# A nanobody against a Calx-beta domain-containing protein

Our target is a Calx-beta domain-containing protein, or possibly one domain of it: MADLWSIISANYKTVGLTVPSNTPYVPVEPTLYEGNWTGKYPDNKTFKITISNVTGFRAKVQYQSGGTNKFQEVLIKDNSFRIGDTKFTLTALGKAQIKNVVTDPSSGQTYLDQAYASRSS

And here is the nanobody we start from: QLQLVESGGGLVQAGGSMRLSCAASGFNSYFEIGWHRQAPGKQRELVAKILGRTITYDDSVKGRFTISRDNTKNTVYLQMNSLKVEDTAVYYCAAEKYGKPEDYDYWGQGTQVTVSS

Here is the predicted structure of the unmutated complex.
């Protein structure tokens, strides 16, 4: 099914307006994303990301880490999606990079905390 | 409504320096903002990007280019030193926001940098 909806990516421009992303939204293969993804941040805090109901370029995602629990429908583009302050990027079959925007409480400055996720079983 | 506008490009001799500016009004600290470039006949490639104190450089520019962000002016800068002919490209400012379900990736129109031998 996903291969029938595969579209060769094309650059596009909106003349005289805000330039959108050069990567269009295209359907993704659900089996690349669906499942339970786990990993650890550098401070050994664990996280779990559950991806389900992938349809076209949309999915339902649950993010769990410590006491945080987020549910969102997300849009998948460039092998990635965003949930809360977190970006999930698929890097290989069953492997992903995680970036989370964090505010340093001592300085108020933001930074990216980085981790890697693997799909369990 | 959100826009990125590049400026500061032009002609420079090899070994010289140039500073590019990206006006990024309306982009808060949850946007990662960066510079990409595209040389004739080549794919667009990352040059540098910044979110807060997290900075990333492509290996080809590390040590020569410096990205910075002035939040009071809502401007991101790319200081380019020790320029080479290979740095000739259209340079684009781009931004992405973490945490929204919609994709709000934004790209500027580009500014030409030409490094002459």
């Amino acid at each position: 099914m996903a291969d029938l909806w595969s579209i060769i990516s094309a650059n596009y421009k909106t003349v005289g307006l805000t330039v959108p992303s050069n990567t269009p939204y295209v359907p993704v293969e659900p089996t690349l994303y669906e499942g339970n993804w786990t990993g650890k941040y550098p401070d050994n805090k664990t996280f779990k990301i559950t991806i389900s109901n992938v349809t076209g370029f949309r999915a339902k995602v649950q993010y769990q880490s410590g006491g945080t629990n987020k549910f969102q429908e997300v849009l998948i583009k460039d092998n990635s999606f965003r949930i809360g302050d977190t970006k999930f990027t698929l890097t290989a079959l069953g492997k992903a990079q995680i970036k989370n925007v964090v505010t340093d409480p001592s300085s108020g400055q933001t930074y990216l905390d980085q981790a890697y996720a693997s799909r369990s079983s | 409504q959100l826009q990125l506008v590049e400026s500061g490009g032009g002609l420079v001799q090899a070994g010289g320096s140039m500073r590019l500016s990206c006006a990024a009004s309306g982009f808060n600290s949850y946007f990662e903002i960066g510079w990409h470039r595209q040389a004739p006949g080549k794919q667009r490639e990352l040059v540098a990007k910044i979110l807060g104190r997290t900075i990333t450089y492509d290996d080809s520019v590390k040590g020569r280019f410096t990205i910075s962000r002035d939040n009071t002016k809502n401007t991101v800068y790319l200081q380019m030193n020790s320029l080479k002919v290979e740095d000739t490209a259209v340079y684009y400012c781009a931004a992405e926001k973490y945490g929204k379900p919609e994709d709000y990736d934004y790209w500027g129109q580009g500014t030409q940098v030409t490094v002459s031998s």

The site is mostly beta strands. One part carries the target's basic Arg82 and Lys87, with the acidic Asp85 in a loop. Another offers the hydrophobic Val101 and Leu112 and the backbone around Thr110. The nanobody's third binding loop, CDR3, meets the basic part, while CDR1 and CDR2 gather around Val101 and Thr110.

Whether each change helps or harms binding is a computational prediction, as is every structure, and no measurement confirms it. Numbering runs sequentially along each chain and follows no antibody scheme. Every mutation is in the nanobody, and each mutant is built from and compared with the current lead, the best design so far.

## Around the target's Val101 and Asp85

We begin with arginine 53 to lysine, tyrosine 98 to phenylalanine and tyrosine 106 to lysine. Arg53 forms a salt bridge with target Asp104, Tyr98 rests against target Lys87, Val101 and Leu112, and Tyr106 has no lasting contact. Predicted affinity falls. The mutant cannot be placed reliably on the target, so we cannot say which mutation is responsible.

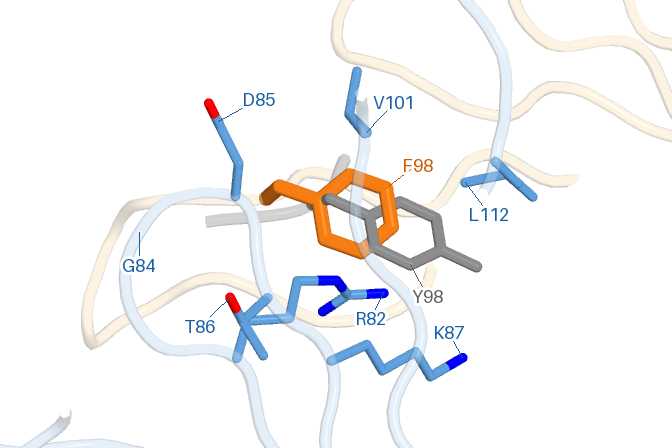
Tyrosine 98 to phenylalanine, with the old side chain gray, the new one orange, and target residues including Lys87, Val101 and Leu112 blue. The close-ups each come from a single predicted structure, whose polar contacts are dashed; a bond that most other predictions lack is treated as absent in the text.

Now take tyrosine 98 to asparagine alone, replacing the ring that lies on those same target residues. This is predicted to diminish binding. No dependable pose emerges, but a small polar amide probably cannot cover hydrophobic surface as a ring does.

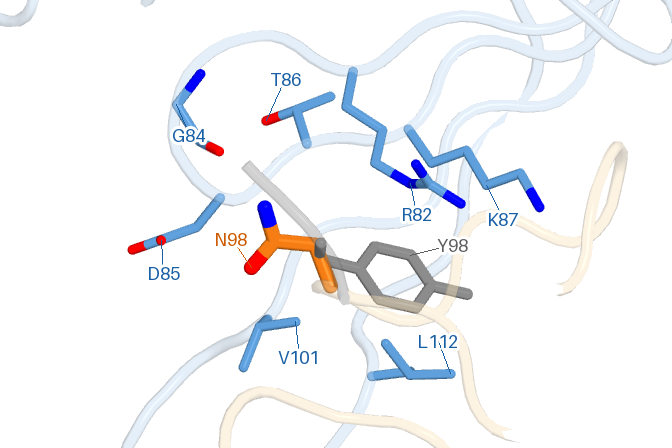
Tyrosine 98 to asparagine, overlaid on the earlier pose, with target Lys87, Val101 and Leu112.

What about tyrosine 30 to lysine? The tyrosine leans on target Asp85 and Val101 and hydrogen-bonds to Thr103. Predicted affinity is about unchanged, and we keep the starting design. The lysine makes a salt bridge with target Asp85, which plausibly repays the lost contacts.

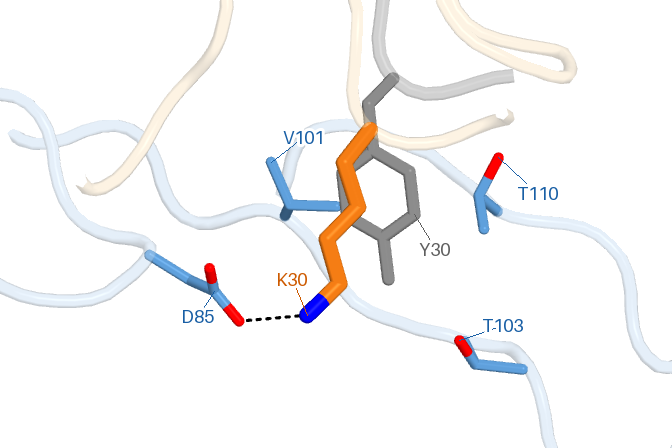
Tyrosine 30 to lysine, with target Asp85, Val101 and Thr103.

The next mutant combines tyrosine 30 to phenylalanine, lysine 97 to isoleucine and aspartate 105 to glycine. Tyr30 bonds to target Thr103, while target Arg82 receives a hydrogen bond from the Lys97 backbone and a salt bridge from Asp105. The predicted effect is negative. The pose is uncertain, and losing that salt bridge is only one possible cause.

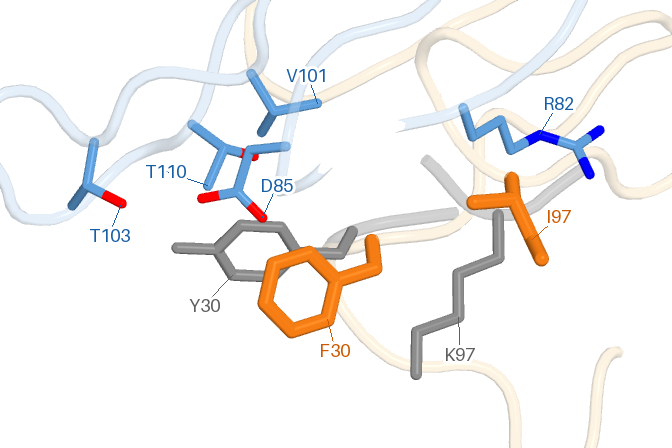
Tyrosine 30 to phenylalanine and lysine 97 to isoleucine, overlaid on the earlier pose, with target Arg82, Asp85 and Val101.

## CDR3 and the target's Arg82

Consider lysine 97 to glutamate, at the residue whose backbone bonds to target Arg82. It is predicted to boost binding, and this mutant becomes the current lead. The backbone bond stays, while the nanobody's Tyr30 loses its bond to target Thr103. Those contacts do not explain the gain, though glutamate may suit the positively charged surroundings better than lysine.

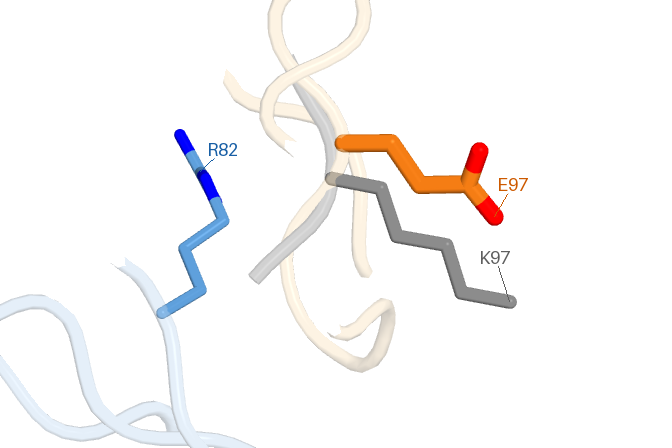
Lysine 97 to glutamate, with target Arg82.

On that lead come tyrosine 30 to asparagine, glutamate 96 to valine and glutamate 102 to glutamine. Tyr30 contacts target Asp85 and Val101, Glu96 forms salt bridges with target Arg82 and Lys87, and Glu102 only grazes the surface. Predicted affinity falls sharply, and no reliable pose is found. The loss of the Glu96 charge is a reasonable suspect, but it is not tested alone.

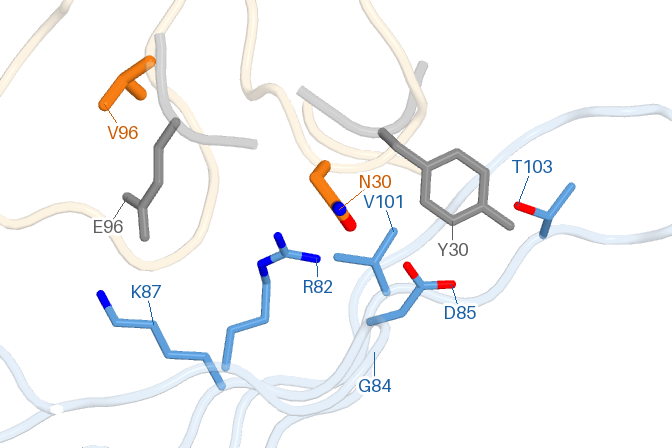
Glutamate 96 to valine and tyrosine 30 to asparagine, with target Arg82, Asp85 and Lys87.

Next are serine 29 to aspartate, lysine 100 to serine and tyrosine 104 to glutamine. Ser29 touches target Thr110 and makes a backbone hydrogen bond to it, Lys100 brushes target Arg82 and Gly84, and Tyr104 lies against target Lys13. Predicted affinity rises, and all three mutations are carried forward.

The nanobody shifts, with Asp29 keeping the contacts to target Thr110, Ser100 making no steady contact, and Gln104 skimming target Arg82. A more negative binder may suit this basic site, but the credit belongs to the set.

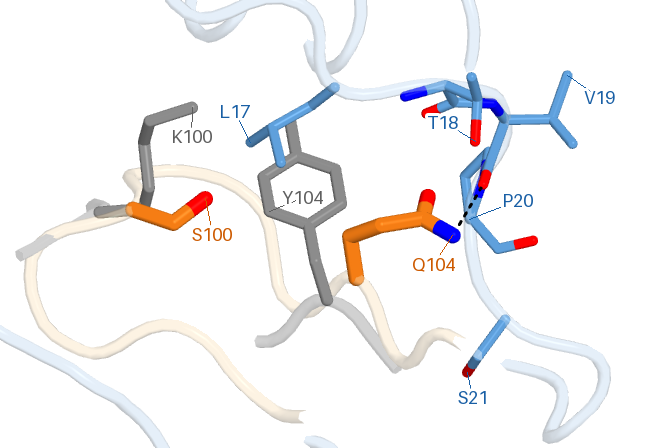
Tyrosine 104 to glutamine and lysine 100 to serine, with the old binder overlaid on the new pose and target Leu17 through Ser21.

Then we have glutamate 102 to leucine, glutamine 104 to phenylalanine and tyrosine 106 to glutamine. The Glu102 backbone bonds to target Arg82, while Gln104 and Tyr106 lightly touch target Arg82 and Thr18, respectively. The set is predicted to destabilize the complex severely. Without a trustworthy pose, we can only suggest that hydrophobic side chains fit poorly in this charged neighborhood.

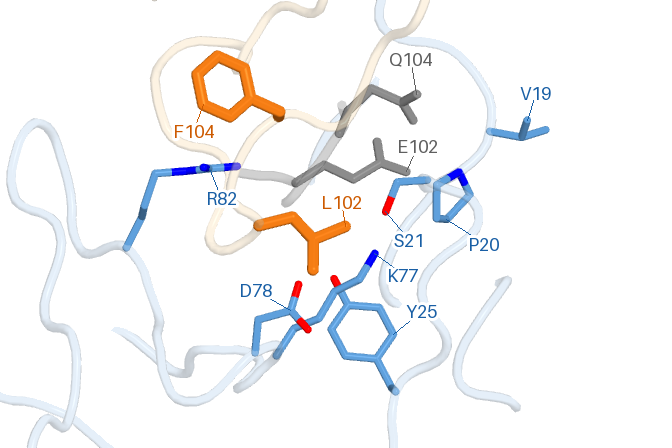
Glutamate 102 to leucine and glutamine 104 to phenylalanine, overlaid on the earlier pose, with target Tyr25, Lys77 and Arg82.

## CDR2 and CDR3 across the strands

Here the mutations are glycine 52 to valine, threonine 54 to alanine and proline 101 to valine. Gly52 just reaches target Gln109 and Thr110, Thr54 sits on target Leu112 and bonds to its backbone, and Pro101 has no stable partner. Predicted affinity is much lower, and the pose is unresolved. Alanine lacks threonine's hydroxyl, and replacing glycine or proline may also reshape the loops.

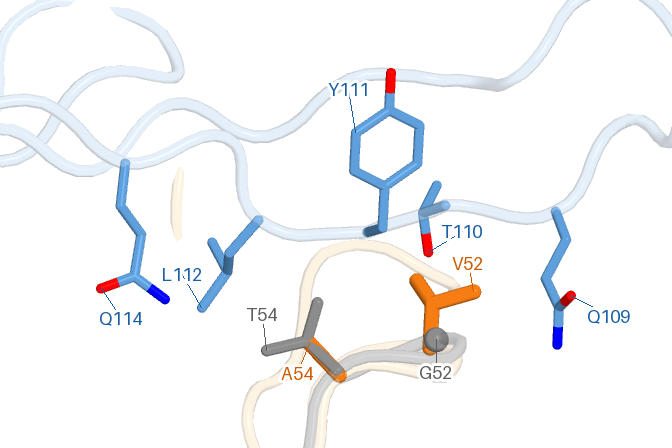
Threonine 54 to alanine and glycine 52 to valine, overlaid on the earlier pose, with target Gln109 through Leu112.

Now try leucine 51 to valine, glutamate 97 to arginine and glycine 99 to arginine. Leu51 nestles among target Val101, Thr110, Tyr111 and Leu112, Glu97 now only grazes target Arg82, and Gly99 bonds backbone to backbone with target Gly84. The predicted effect is strongly negative. No clear pose results, and either reduced packing or added positive charge near target Arg82 could contribute.

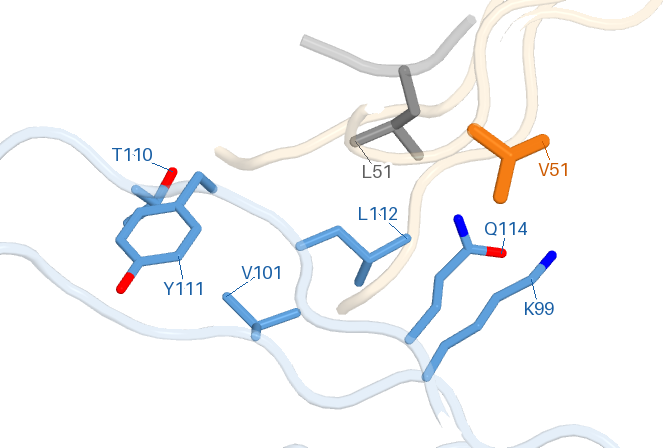
Leucine 51 to valine, with target Val101, Thr110, Tyr111 and Leu112.

Another mutant carries glutamate 97 to threonine, glutamate 102 to arginine and glutamine 104 to arginine. All three old residues border target Arg82, Glu102 through a backbone bond. This is predicted to diminish binding greatly. We have no reliable contacts to inspect, but removing two acids and adding two bases beside an arginine suggests repulsion.

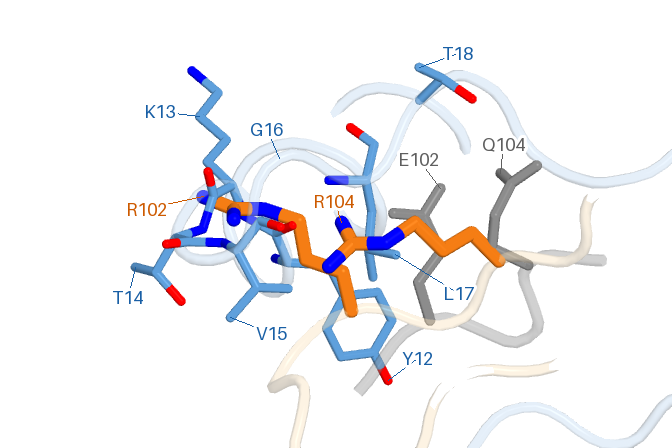
Glutamine 104 to arginine and glutamate 102 to arginine, overlaid on the earlier pose, with target Tyr12 through Thr18.

Glutamine 104 to isoleucine changes a single residue that scarcely meets target Arg82. Predicted affinity is lower. The isoleucine finds no steady partner and the nanobody moves, so that Glu97 gains a backbone bond to target Arg82 while Gly99 loses its bond to target Gly84. The cost may be indirect, arising from how CDR3 sits.

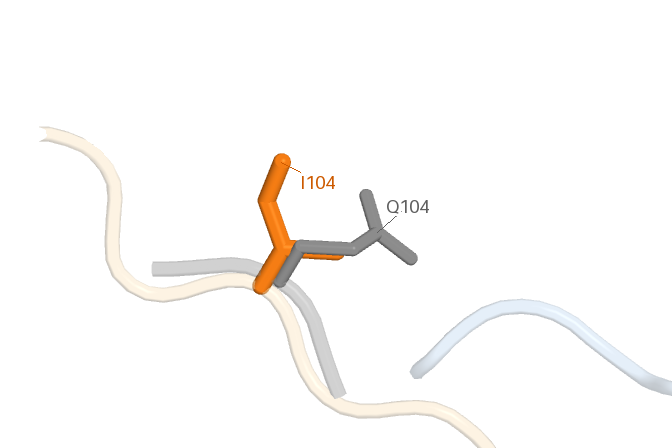
Glutamine 104 to isoleucine, with the old binder overlaid on the new pose.

## The target's Lys99 and the surrounding face

Turn to lysine 49 to tyrosine. The nanobody's lysine sits near a like charge, target Lys99. The predicted effect is roughly neutral, so the current lead stays.

The tyrosine lightly touches target Lys99, Leu112 and Gln114. Elsewhere on the nanobody, Glu32 gains a salt bridge to target Lys99, Tyr30 regains its bond to target Thr103, and Glu96 settles against target Lys87. Why these additions bring no clear gain is not evident.

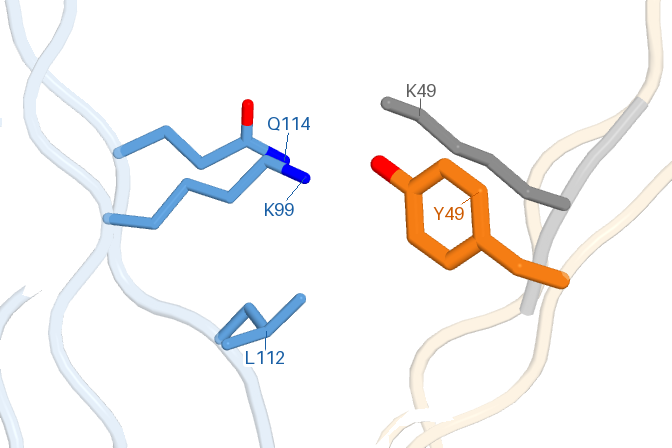
Lysine 49 to tyrosine, with target Lys99, Leu112 and Gln114.

Now combine tyrosine 30 to lysine, lysine 49 to tyrosine and glutamate 102 to threonine. Beforehand, Tyr30 lies on target Asp85 and Val101, Lys49 is near target Lys99, and the Glu102 backbone bonds to target Arg82. Predicted affinity rises sharply, and this becomes the current lead.

In a shifted pose, Lys30 forms a salt bridge with target Asp85, and Glu32 forms one with target Lys99. Tyr49 makes only glancing contacts, and Thr102 keeps the backbone bond. The two ion pairs may reinforce each other. However, the mutations at 30 and 49 are each neutral where tried alone, and Thr102 is never isolated, so none earns the credit singly.

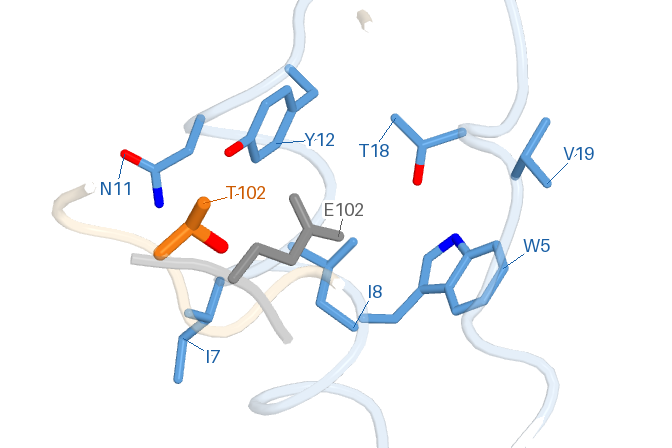
Glutamate 102 to threonine, with target residues including Trp5, Ile8, Tyr12 and Thr18.

From there we test lysine 30 to arginine, glycine 52 to tyrosine and arginine 53 to aspartate. Lys30 pairs with target Asp85, Gly52 skims target Gln109 and Thr110, and Arg53 pairs with target Asp104 while lying along Gln109 and Tyr111. The mutations are predicted to destabilize the complex substantially. The pose is in doubt, but an acid facing target Asp104 could be repelled, and a ring at 52 might crowd the strand.

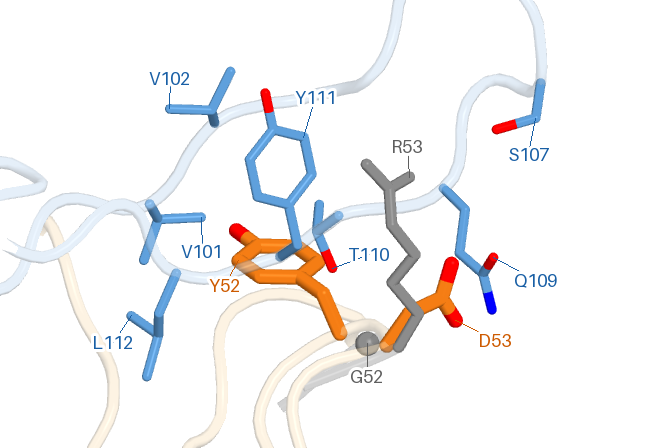
Arginine 53 to aspartate and glycine 52 to tyrosine, overlaid on the earlier pose, with target Gln109, Thr110 and Tyr111.

Next come threonine 54 to alanine, glutamate 97 to tyrosine and tyrosine 106 to asparagine. Thr54 holds target Leu112, Glu97 brushes target Arg82, and Tyr106 has no persistent contact. Predicted affinity falls steeply.

Ala54 lets go of target Leu112, Tyr97 hardly touches target Arg82, and Asn106 stays unengaged. As the nanobody shifts, Asp29 moves from target Thr110 to Tyr111 and Leu112, and Lys30 trades packing against target Asp85 for Val101. Thr54 may help keep the loops aligned, though losing the charge at 97 could matter too.

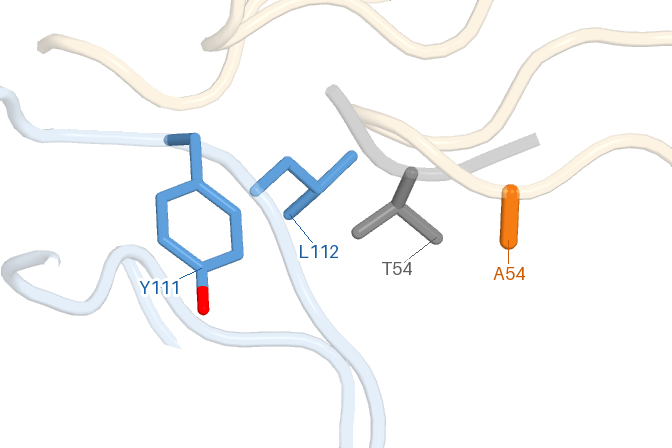
Threonine 54 to alanine, with target Tyr111 and Leu112.

Take glutamate 32 to histidine, glutamate 97 to alanine and tyrosine 98 to lysine. Glu32 pairs with target Lys99, Glu97 borders target Arg82, and Tyr98 spans target Asp85, Lys87, Lys99, Val101 and Leu112. Predicted affinity is far lower, with no convincing pose. Removing two acids and putting a lysine among the target's lysines probably spoils both charge matching and packing.

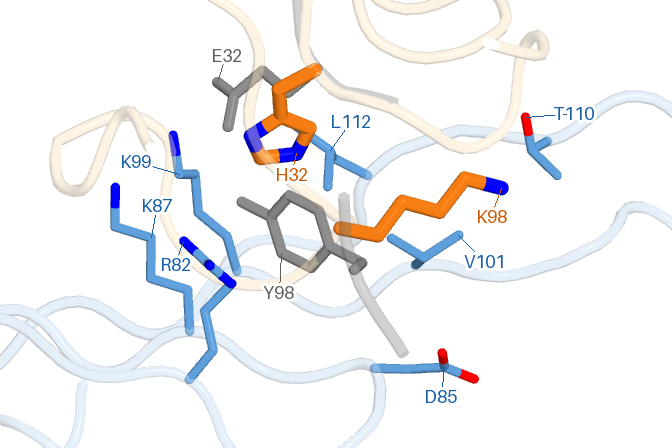
Tyrosine 98 to lysine and glutamate 32 to histidine, with target Lys87, Lys99 and Val101.

And glutamate 97 to aspartate? This shortens the residue bordering target Arg82 by one carbon and keeps its charge. It is predicted to diminish binding.

The pose moves. Asp97 makes a backbone bond to target Arg82, Tyr49 engages target Leu112 and Gln114, and Lys30 shifts its packing from target Asp85 to Val101. Meanwhile Tyr98 leaves target Leu112, and Gly99 loses its bond to target Gly84. Side-chain length seems to matter alongside charge, perhaps through loop shape.

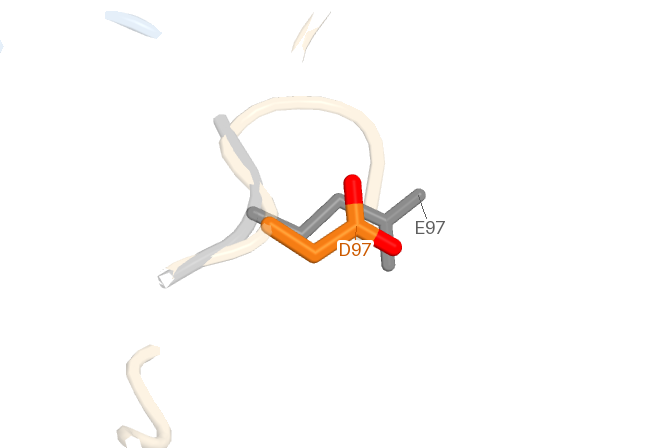
Glutamate 97 to aspartate, with the old binder overlaid on the new pose.

## The whole interface

The best design overall carries serine 29 to aspartate, tyrosine 30 to lysine, lysine 49 to tyrosine, lysine 97 to glutamate, lysine 100 to serine, glutamate 102 to threonine and tyrosine 104 to glutamine. Its modelled interface is confident, and its predicted affinity is far higher than that of the starting design.

Here is its sequence: QLQLVESGGGLVQAGGSMRLSCAASGFNDKFEIGWHRQAPGKQRELVAYILGRTITYDDSVKGRFTISRDNTKNTVYLQMNSLKVEDTAVYYCAAEEYGSPTDQDYWGQGTQVTVSS

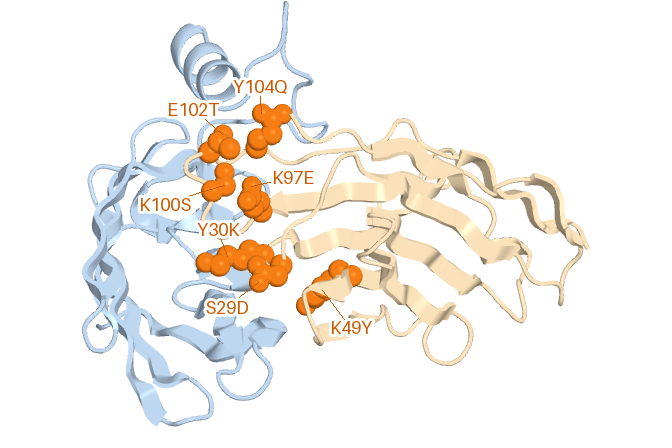
The final complex, with the target pale blue, the nanobody pale orange, and side chains that differ from the start as orange spheres.

So what does this target want? The predictions favor charges matched locally. The nanobody's Glu96 pairs with target Arg82 and Lys87, Asp105 with target Lys77 and Arg82, and Glu32 with target Lys99. At binder position 97, glutamate is preferred to both lysine and aspartate. Positive side chains belong opposite acids, with Lys30 at target Asp85 and Arg53 at target Asp104.

They also favor keeping the hydrophobic Leu51 and aromatic Tyr98 over target Val101 and Leu112. Hydrogen bonds involving backbone surround that patch: Asp29 and Arg53 to target Thr110, the Thr54 hydroxyl to target Leu112, Gly99 to target Gly84, and Thr102 to target Arg82.

On the binder, single mutations argue against asparagine at 98 and isoleucine at 104. Less certainly, because the evidence comes from combinations, the predictions favor avoiding extra positive charge in CDR3, bulky replacements for Gly52 or Gly99, an acid at 53, and the loss of Thr54 or Glu96.